User: The target is a zinc-ribbon domain-containing protein from Enterobacteriaceae: MRMLKCHLANNREGHFVTADEAMSEPGQVWSCASCGCRLVLHAGSSGDPAWFEHDQRSVAQHVLMNCAWLDPEVKAEARHRKLRSIIGGLDAPVTVRSWYCVWCGDHYKGRKYCPRCETGIYSIEDTDAGNP

The starting design is a 90-residue minibinder: SIEADIEIVRELLRQLAIVAERYRGEDRRIFRRLALHAAITSRILERVENGEFSERRAERVLELLIRILSRFISAGSPREMERAFEILNQ

Predicted complex (target, then binder):
Amino acid sequence: MRMLKCHLANNREGHFVTADEAMSEPGQVWSCASCGCRLVLHAGSSGDPAWFEHDQRSVAQHVLMNCAWLDPEVKAEARHRKLRSIIGGLDAPVTVRSWYCVWCGDHYKGRKYCPRCETGIYSIEDTDAGNP
Amino acid sequence: SIEADIEIVRELLRQLAIVAERYRGEDRRIFRRLALHAAITSRILERVENGEFSERRAERVLELLIRILSRFISAGSPREMERAFEILNQ
């Protein structure tokens, strides 16, 4: 499962450490601050910083699916596969997605692209019952 | 928890500042774009801290901020940074 590179972890005491700081204490236990997954510290290459890799064999797959470091393309591809399966095998309507832009506060439908902000970066899917 | 996620976003903002400084002398356009996104995410975090979102909405907003910042920080080169901007705009 594709995960983004992680540069922040919790140490065994629950305090935040950066990957660069962790290089001074190799052999310690590191965990993801979002999902709790064990992390493996990697030294950076020339010009690249040190980083943490999720030890994916240490946790159930659903833990990683809810992690903030999950590559968002993983969820998008799973959603596309599910939609393709439904359309190809059963008669199911394609739903228009609703969005909320957290930058400007506008609600919109369709493509993930806030017309006011001219970007989809700061949009979340509008699934909450009460809109703030 | 919301409090824990706020701390994560603050740390990621510090990390983004470090990453952005690497571009100041090499690619001023990338530096300025990262600075802009840092300002926007910092403003949104401030709104979370001020209680402008319901608890459930705040959790989703914080998750979004972490994903955005993590994507920028994970880019290791100008080319990967340009791809990060492209992907986030999809």

Where do they meet?

Advisor: Binder helix 1 lies against target Leu8, Phe16 and Ala33, and helix 2 against Val102, Trp103 and Tyr122. Helix 3 spans target Ile124 and Trp69, while helix 4 reaches Ile121. All structures and binding effects here are computed, not measured.

User: Report the expected outcome of the first round: I8V, R22M and I40V.

Advisor: Binder Ile8 rests on target Phe16 and Ala33, Arg22 grazes target Pro49, and Ile40 meets target Trp103 and Tyr122. Binding is likely much impaired, so the start remains the running best. The variant has no reliable pose. Shorter side chains may loosen the packing, but no swap can be blamed alone.

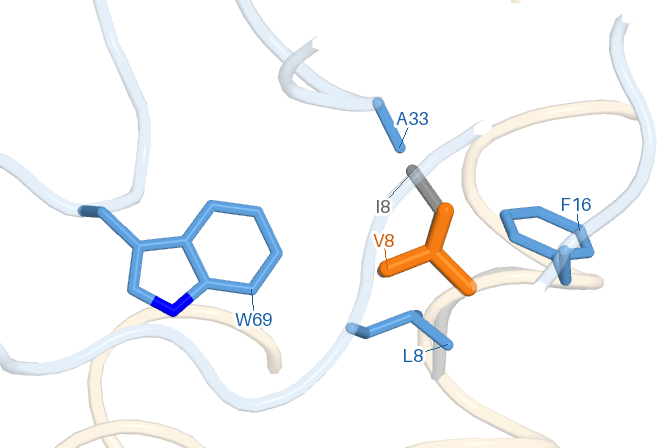
I8V on the earlier pose, with the old side chain gray, the new one orange, and target Leu8, Phe16, Ala33 and Trp69 blue. Throughout, dashed lines are the polar contacts of just the one model drawn; the text follows the consensus of the predictions, so the two can differ.

User: Do E63A and I66R improve complementarity?

Advisor: On helix 3, Glu63 brushes target Lys75 and Ile66 sits against target Ala68 and Trp69. No, predicted binding worsens, and both are dropped. Neither new residue holds a contact, and the binder shifts, losing packing against target His7, Leu8 and Trp69. Arginine may suit that nonpolar patch poorly, though its effect isn't isolated.

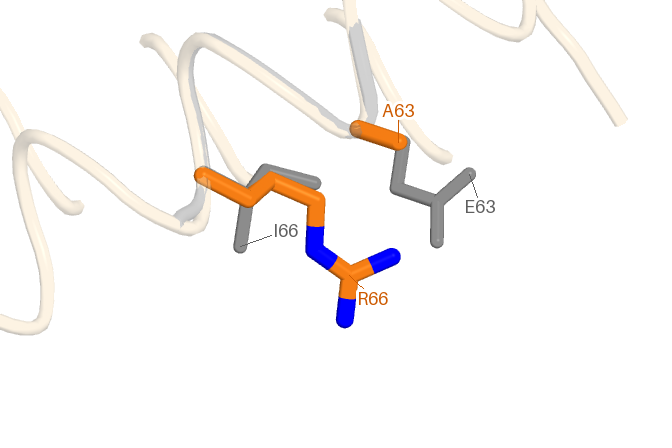
I66R and E63A, with the old binder laid onto the new pose.

User: Tell me what E11M and R67I do to affinity.

Advisor: Binder Glu11 leans on target Leu8, and Arg67 lies near the similarly charged target Lys75. The pair lowers predicted affinity and is discarded. Adding nonpolar surface and removing a repulsion sound helpful, but no dependable pose emerges to explain the loss.

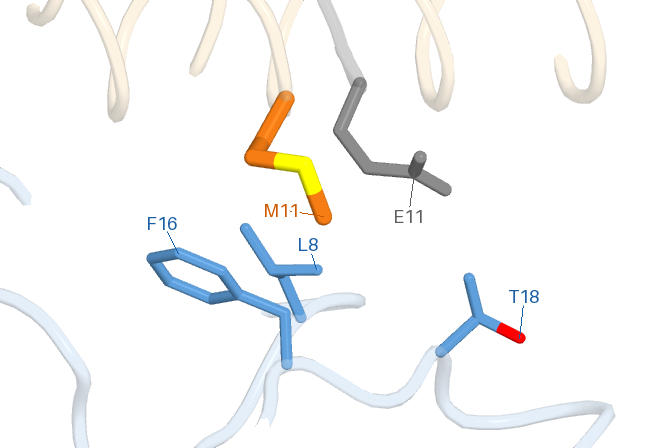
E11M beside target Leu8, Phe16 and Thr18.

User: Comment on whether I40T, R71M and S74V favour binding.

Advisor: Binder Ile40 covers target Trp103 and Tyr122. On helix 3, Arg71 touches target Leu4 and forms a salt bridge with Asp71, while Ser74 hydrogen-bonds to the backbone of target Lys5. The set is predicted to disfavour binding and isn't kept. Its pose is uncertain, but methionine and valine side chains cannot make those polar links, which may contribute.

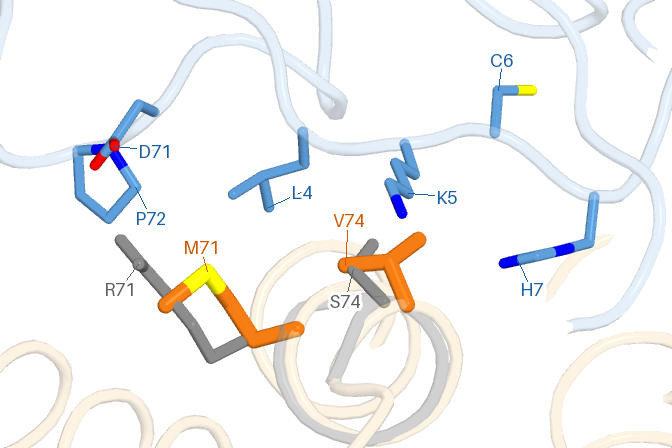
S74V and R71M on the earlier pose, near target Leu4, Lys5, His7 and Asp71.

User: Briefly: E11L with L64A, and binding?

Advisor: Binder Glu11 contacts target Leu8, and Leu64, on helix 3, nestles against target Tyr122 and Ile124. The pair likely impairs it, so neither stays. The variant can't be placed with confidence. Alanine may leave a gap at 64, although the swap at 11 could also matter.

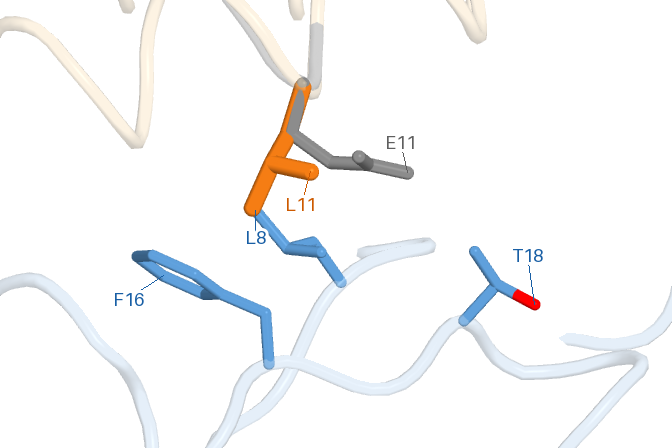
E11L on the earlier pose, with target Leu8, Phe16 and Thr18.

User: R57E: keep or toss, binding-wise?

Advisor: Arg57, on helix 3, lies against target Tyr100, Ile124 and Pro132 and forms salt bridges with Asp126 and Asp128. Keep; predicted binding improves, making this the running best. Glu57 has no lasting contact, and binder Arg56 loses its bridge to target Asp128. Elsewhere, binder Glu63 meets target Ala68, and binder Leu88 and Gln90 gain backbone hydrogen bonds with target Lys112. The local contacts don't explain the gain; perhaps releasing those bridges lets the binder settle better.

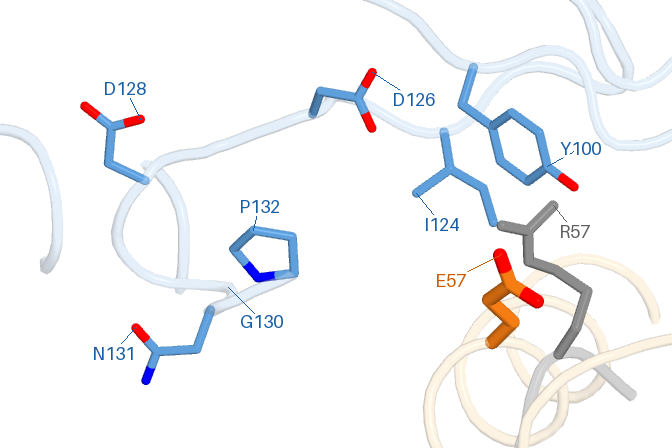
R57E among target Tyr100, Ile124, Asp126, Asp128 and Pro132.

User: Report the expected outcome of I8R relative to the running best.

Advisor: Binder Ile8 now sits among target Phe16, Ala33, Ser34 and Trp69. Binding is likely far weaker, so isoleucine stays. No trustworthy pose emerges, plausibly because a long, charged side chain fits badly in this largely nonpolar pocket.

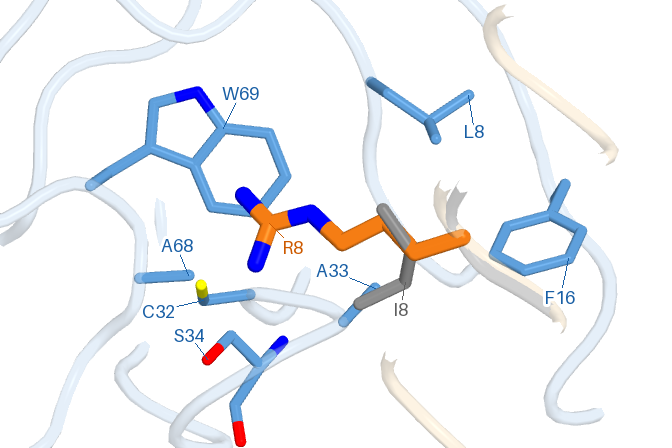
I8R on the earlier pose, with target Phe16, Ala33, Ser34 and Trp69.

User: Do E11Q and L12R improve the fit?

Advisor: On helix 1, Glu11 and Leu12 both touch target Leu8, and Glu11 also reaches target Phe16. No, modelled binding worsens, and the pair is dropped. In a shifted pose, Gln11 hydrogen-bonds to the backbone of target Ala33, and Arg12 meets target Ala68 and Trp69. Salt bridges form elsewhere, but binder Ile8 leaves target Phe16, Ala33 and Ser34, which may outweigh them.

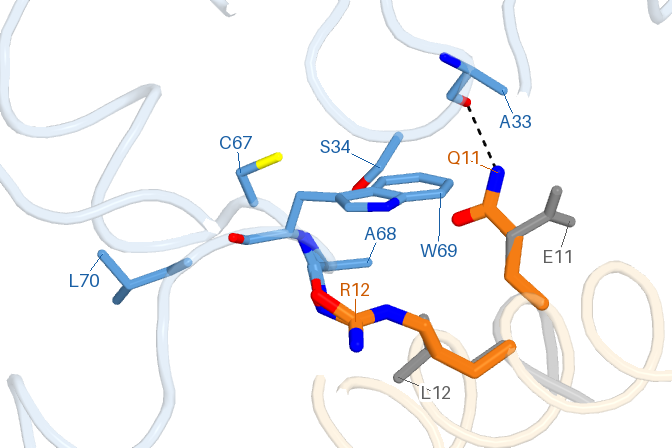
L12R and E11Q near target Ala33, Ala68 and Trp69, with the old binder laid onto the new pose.

User: What does R71E do to affinity?

Advisor: In the running best, binder Arg71 only skims target Leu4. Predicted affinity is about unchanged, and the swap isn't adopted this round. Glu71 skims the same residue, while binder Gln90 loses its bond to target Lys112. The charge at this peripheral position seems to matter little.

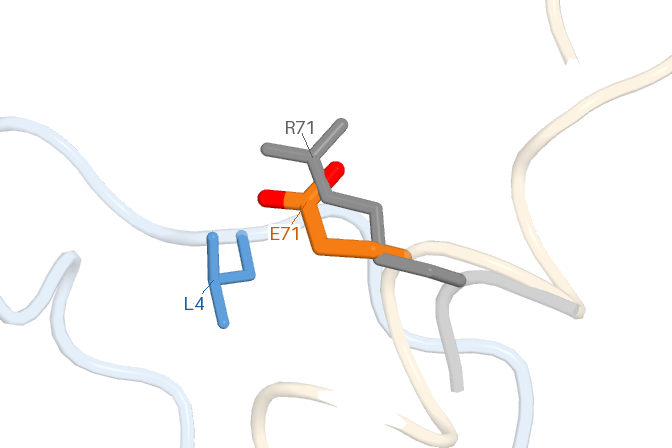
R71E beside target Leu4.

User: Do I40F, I44V and R56Y favour or disfavour binding?

Advisor: On helix 2, Ile40 and Ile44 share target Trp103 and Tyr122, with Ile44 also on target Val102. Binder Arg56 grazes target Asn131. The set strongly disfavours binding in the prediction and is discarded. Phe40 and Tyr56 keep their predecessors' partners, but Val44 no longer reaches target Tyr122. That lost packing may contribute, though the contacts hardly explain so large a drop.

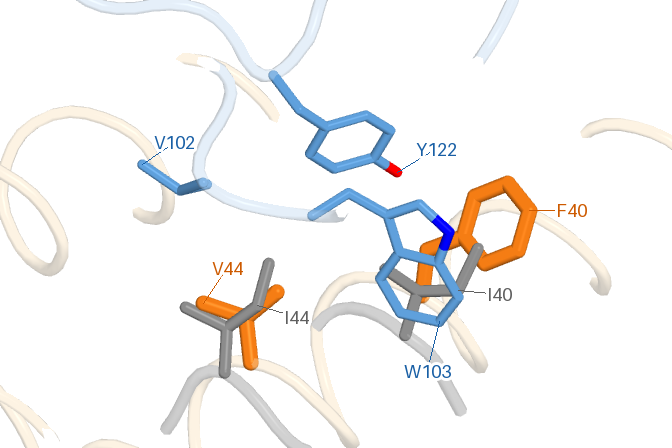
I44V and I40F against target Val102, Trp103 and Tyr122.

User: Briefly: L12I plus R56T?

Advisor: Binder Leu12 rests on target Leu8, and Arg56 has just a glancing contact with target Asn131. Expected binding falls sharply, so both are left behind. The pose is unresolved. Isoleucine and threonine branch close to the backbone and suit helices less well, which is one possible cause.

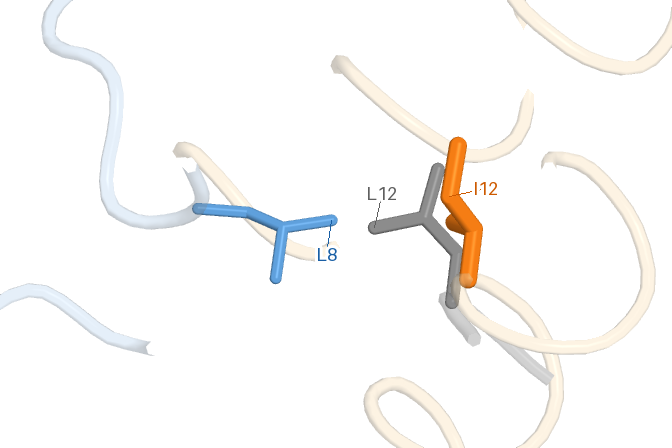
L12I beside target Leu8.

User: A4R with R43K: keep or toss?

Advisor: Neither Ala4 on helix 1 nor Arg43 on helix 2 consistently touches the target. Keep; computed binding improves, and both join the running best. Arg4 lies on target Phe16 and hydrogen-bonds to Asn10 and the Ala33 backbone. Lys43 settles against target Trp103, as does binder Arg47, which gives up its bond to the backbone of target Val102. Arginine's reach probably extends helix 1's grip, but either swap could supply the gain.

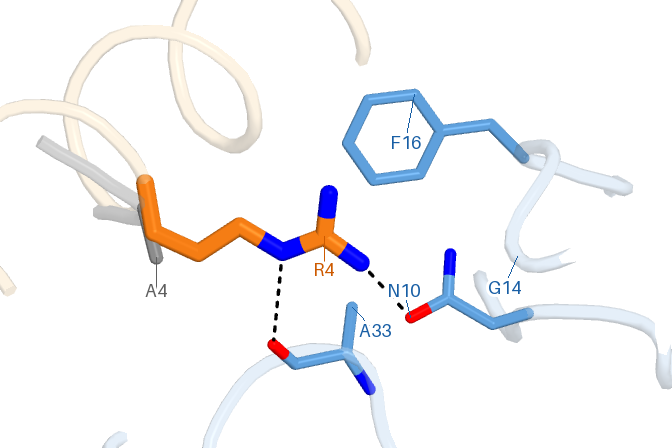
A4R with target Asn10, Gly14, Phe16 and Ala33.

User: Report the expected outcome of I8R on this new background.

Advisor: Binder Ile8 still occupies the pocket of target Phe16, Ala33, Ser34 and Trp69. Binding is again likely much impaired, and the swap is rejected. The binder shifts, putting Arg8 against target Ala68 and near the positive Lys75, while helix 1 loses packing on target Leu8 and Phe16. The pocket apparently cannot house arginine.

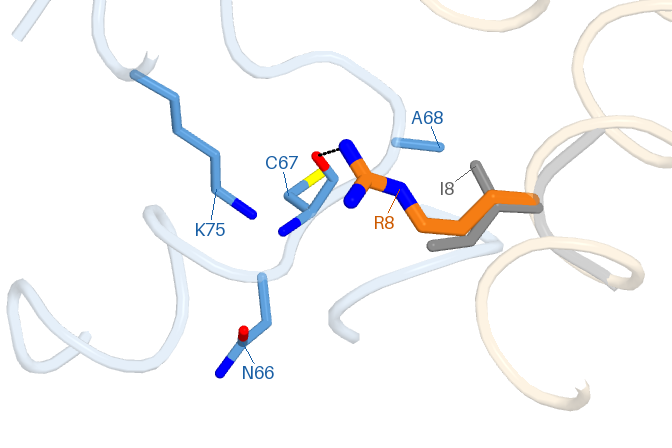
I8R near target Ala68 and Lys75, with the old binder laid onto the new pose.

User: Does I8R together with Q15R and I40R improve complementarity?

Advisor: Binder Ile8 fills that same pocket, Gln15 on helix 1 touches target Thr18, and Ile40 covers target Trp103 and Tyr122. No, predicted binding worsens, and the running best stands. The pose moves, and Arg8 retains only target Phe16. Arg15 bonds to that residue's backbone and pairs with target Glu21, while Arg40 keeps the aromatic contacts. Binder Glu7 and Glu11 lose their packing, suggesting helix 1 is again unseated.

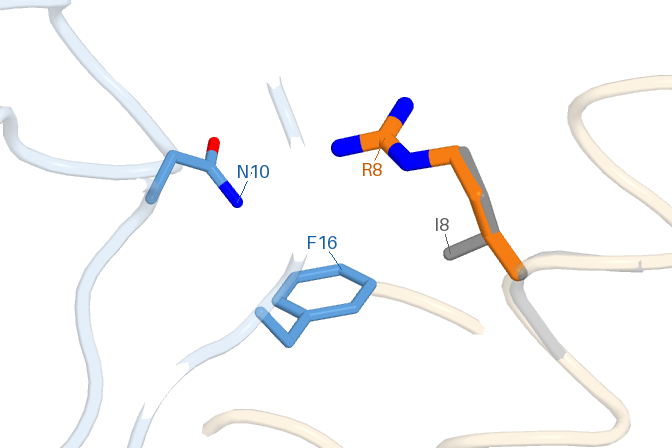
I8R near target Asn10 and Phe16, with the old binder laid onto the new pose.

User: Tell me what Q15R, I40R and R71E do to affinity.

Advisor: Binder Gln15 starts on target Thr18, Ile40 on target Trp103 and Tyr122, and Arg71 at the edge of target Leu4. The set raises predicted affinity and is carried forward. Arg15 keeps target Thr18 and adds a salt bridge to Glu21, Arg40 lies against the same aromatic rings, and Glu71 has no stable partner. Binder Arg47 returns from target Trp103 to the Val102 backbone, Arg60 bonds to target Thr127, and Thr41 leaves target Tyr122.

The salt bridge and arginine's liking for aromatic faces may both help, though neither is isolated. Since R71E alone looks neutral, I8R probably accounts for the previous round's loss.

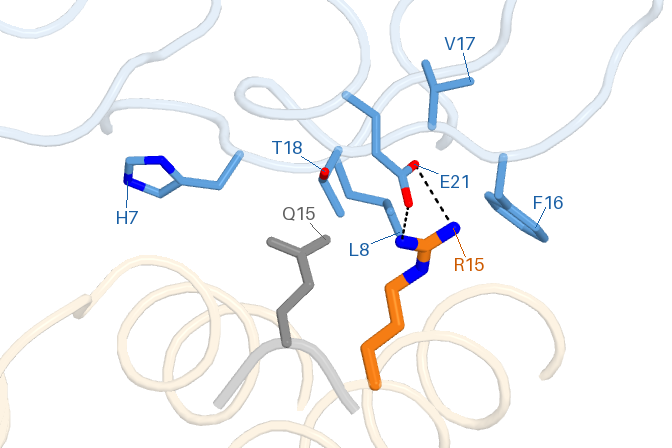
Q15R with target Phe16, Val17, Thr18 and Glu21.

User: Comment on whether I44L favours binding.

Advisor: Binder Ile44 sits against target Val102, Trp103 and Tyr122. The swap is expected to disfavour binding, so isoleucine stays. Leu44 keeps those partners, but the binder loses contacts from Arg60 to target Thr127, Glu63 to target Ala68 and Leu64 to target Val102, while gaining others with target Trp69 and Lys75. Leucine's different branching may nudge the neighbouring helix.

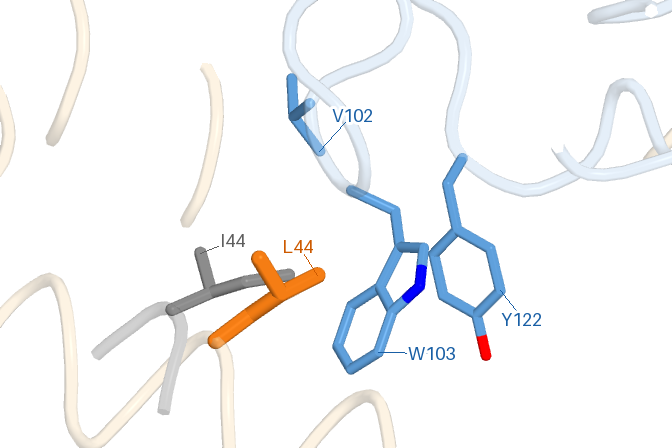
I44L against target Val102, Trp103 and Tyr122.

User: Which design is best overall?

Advisor: It carries A4R, Q15R, I40R, R43K, R57E and R71E, has a confidently modelled interface, and is predicted to bind far better than the start: SIERDIEIVRELLRRLAIVAERYRGEDRRIFRRLALHAARTSKILERVENGEFSEREAERVLELLIRILSEFISAGSPREMERAFEILNQ

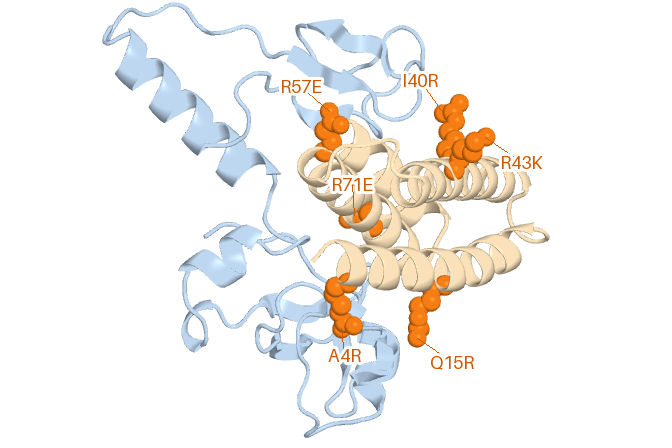
The final complex, with the target pale blue, the binder pale orange and the side chains that differ from the start as orange spheres.

User: What does this target want from a binder?

Advisor: The predictions favour closely fitted nonpolar side chains on two patches. Binder Ile8 and Leu12 serve the one around target Leu8, Phe16 and Ala33, while binder Ile44 and Leu64 serve the one around target Val102, Trp103 and Tyr122. Binder Ile66 adds packing on target Trp69. Single swaps support isoleucine at 8 and 44, whereas the other positions are judged from combinations.

Around those patches, the predictions favour long, positive binder side chains, also introduced only in groups: Arg4 by target Asn10, Arg15 by target Glu21, and Arg40 and Lys43 on target Trp103. At binder position 57 they prefer glutamate to arginine, despite the lost salt bridges, and position 71 accepts either charge. They argue against arginine at 8, against reshaping 44 even conservatively and, more tentatively, against replacing binder Glu11, Leu12, Leu64 or Ile66.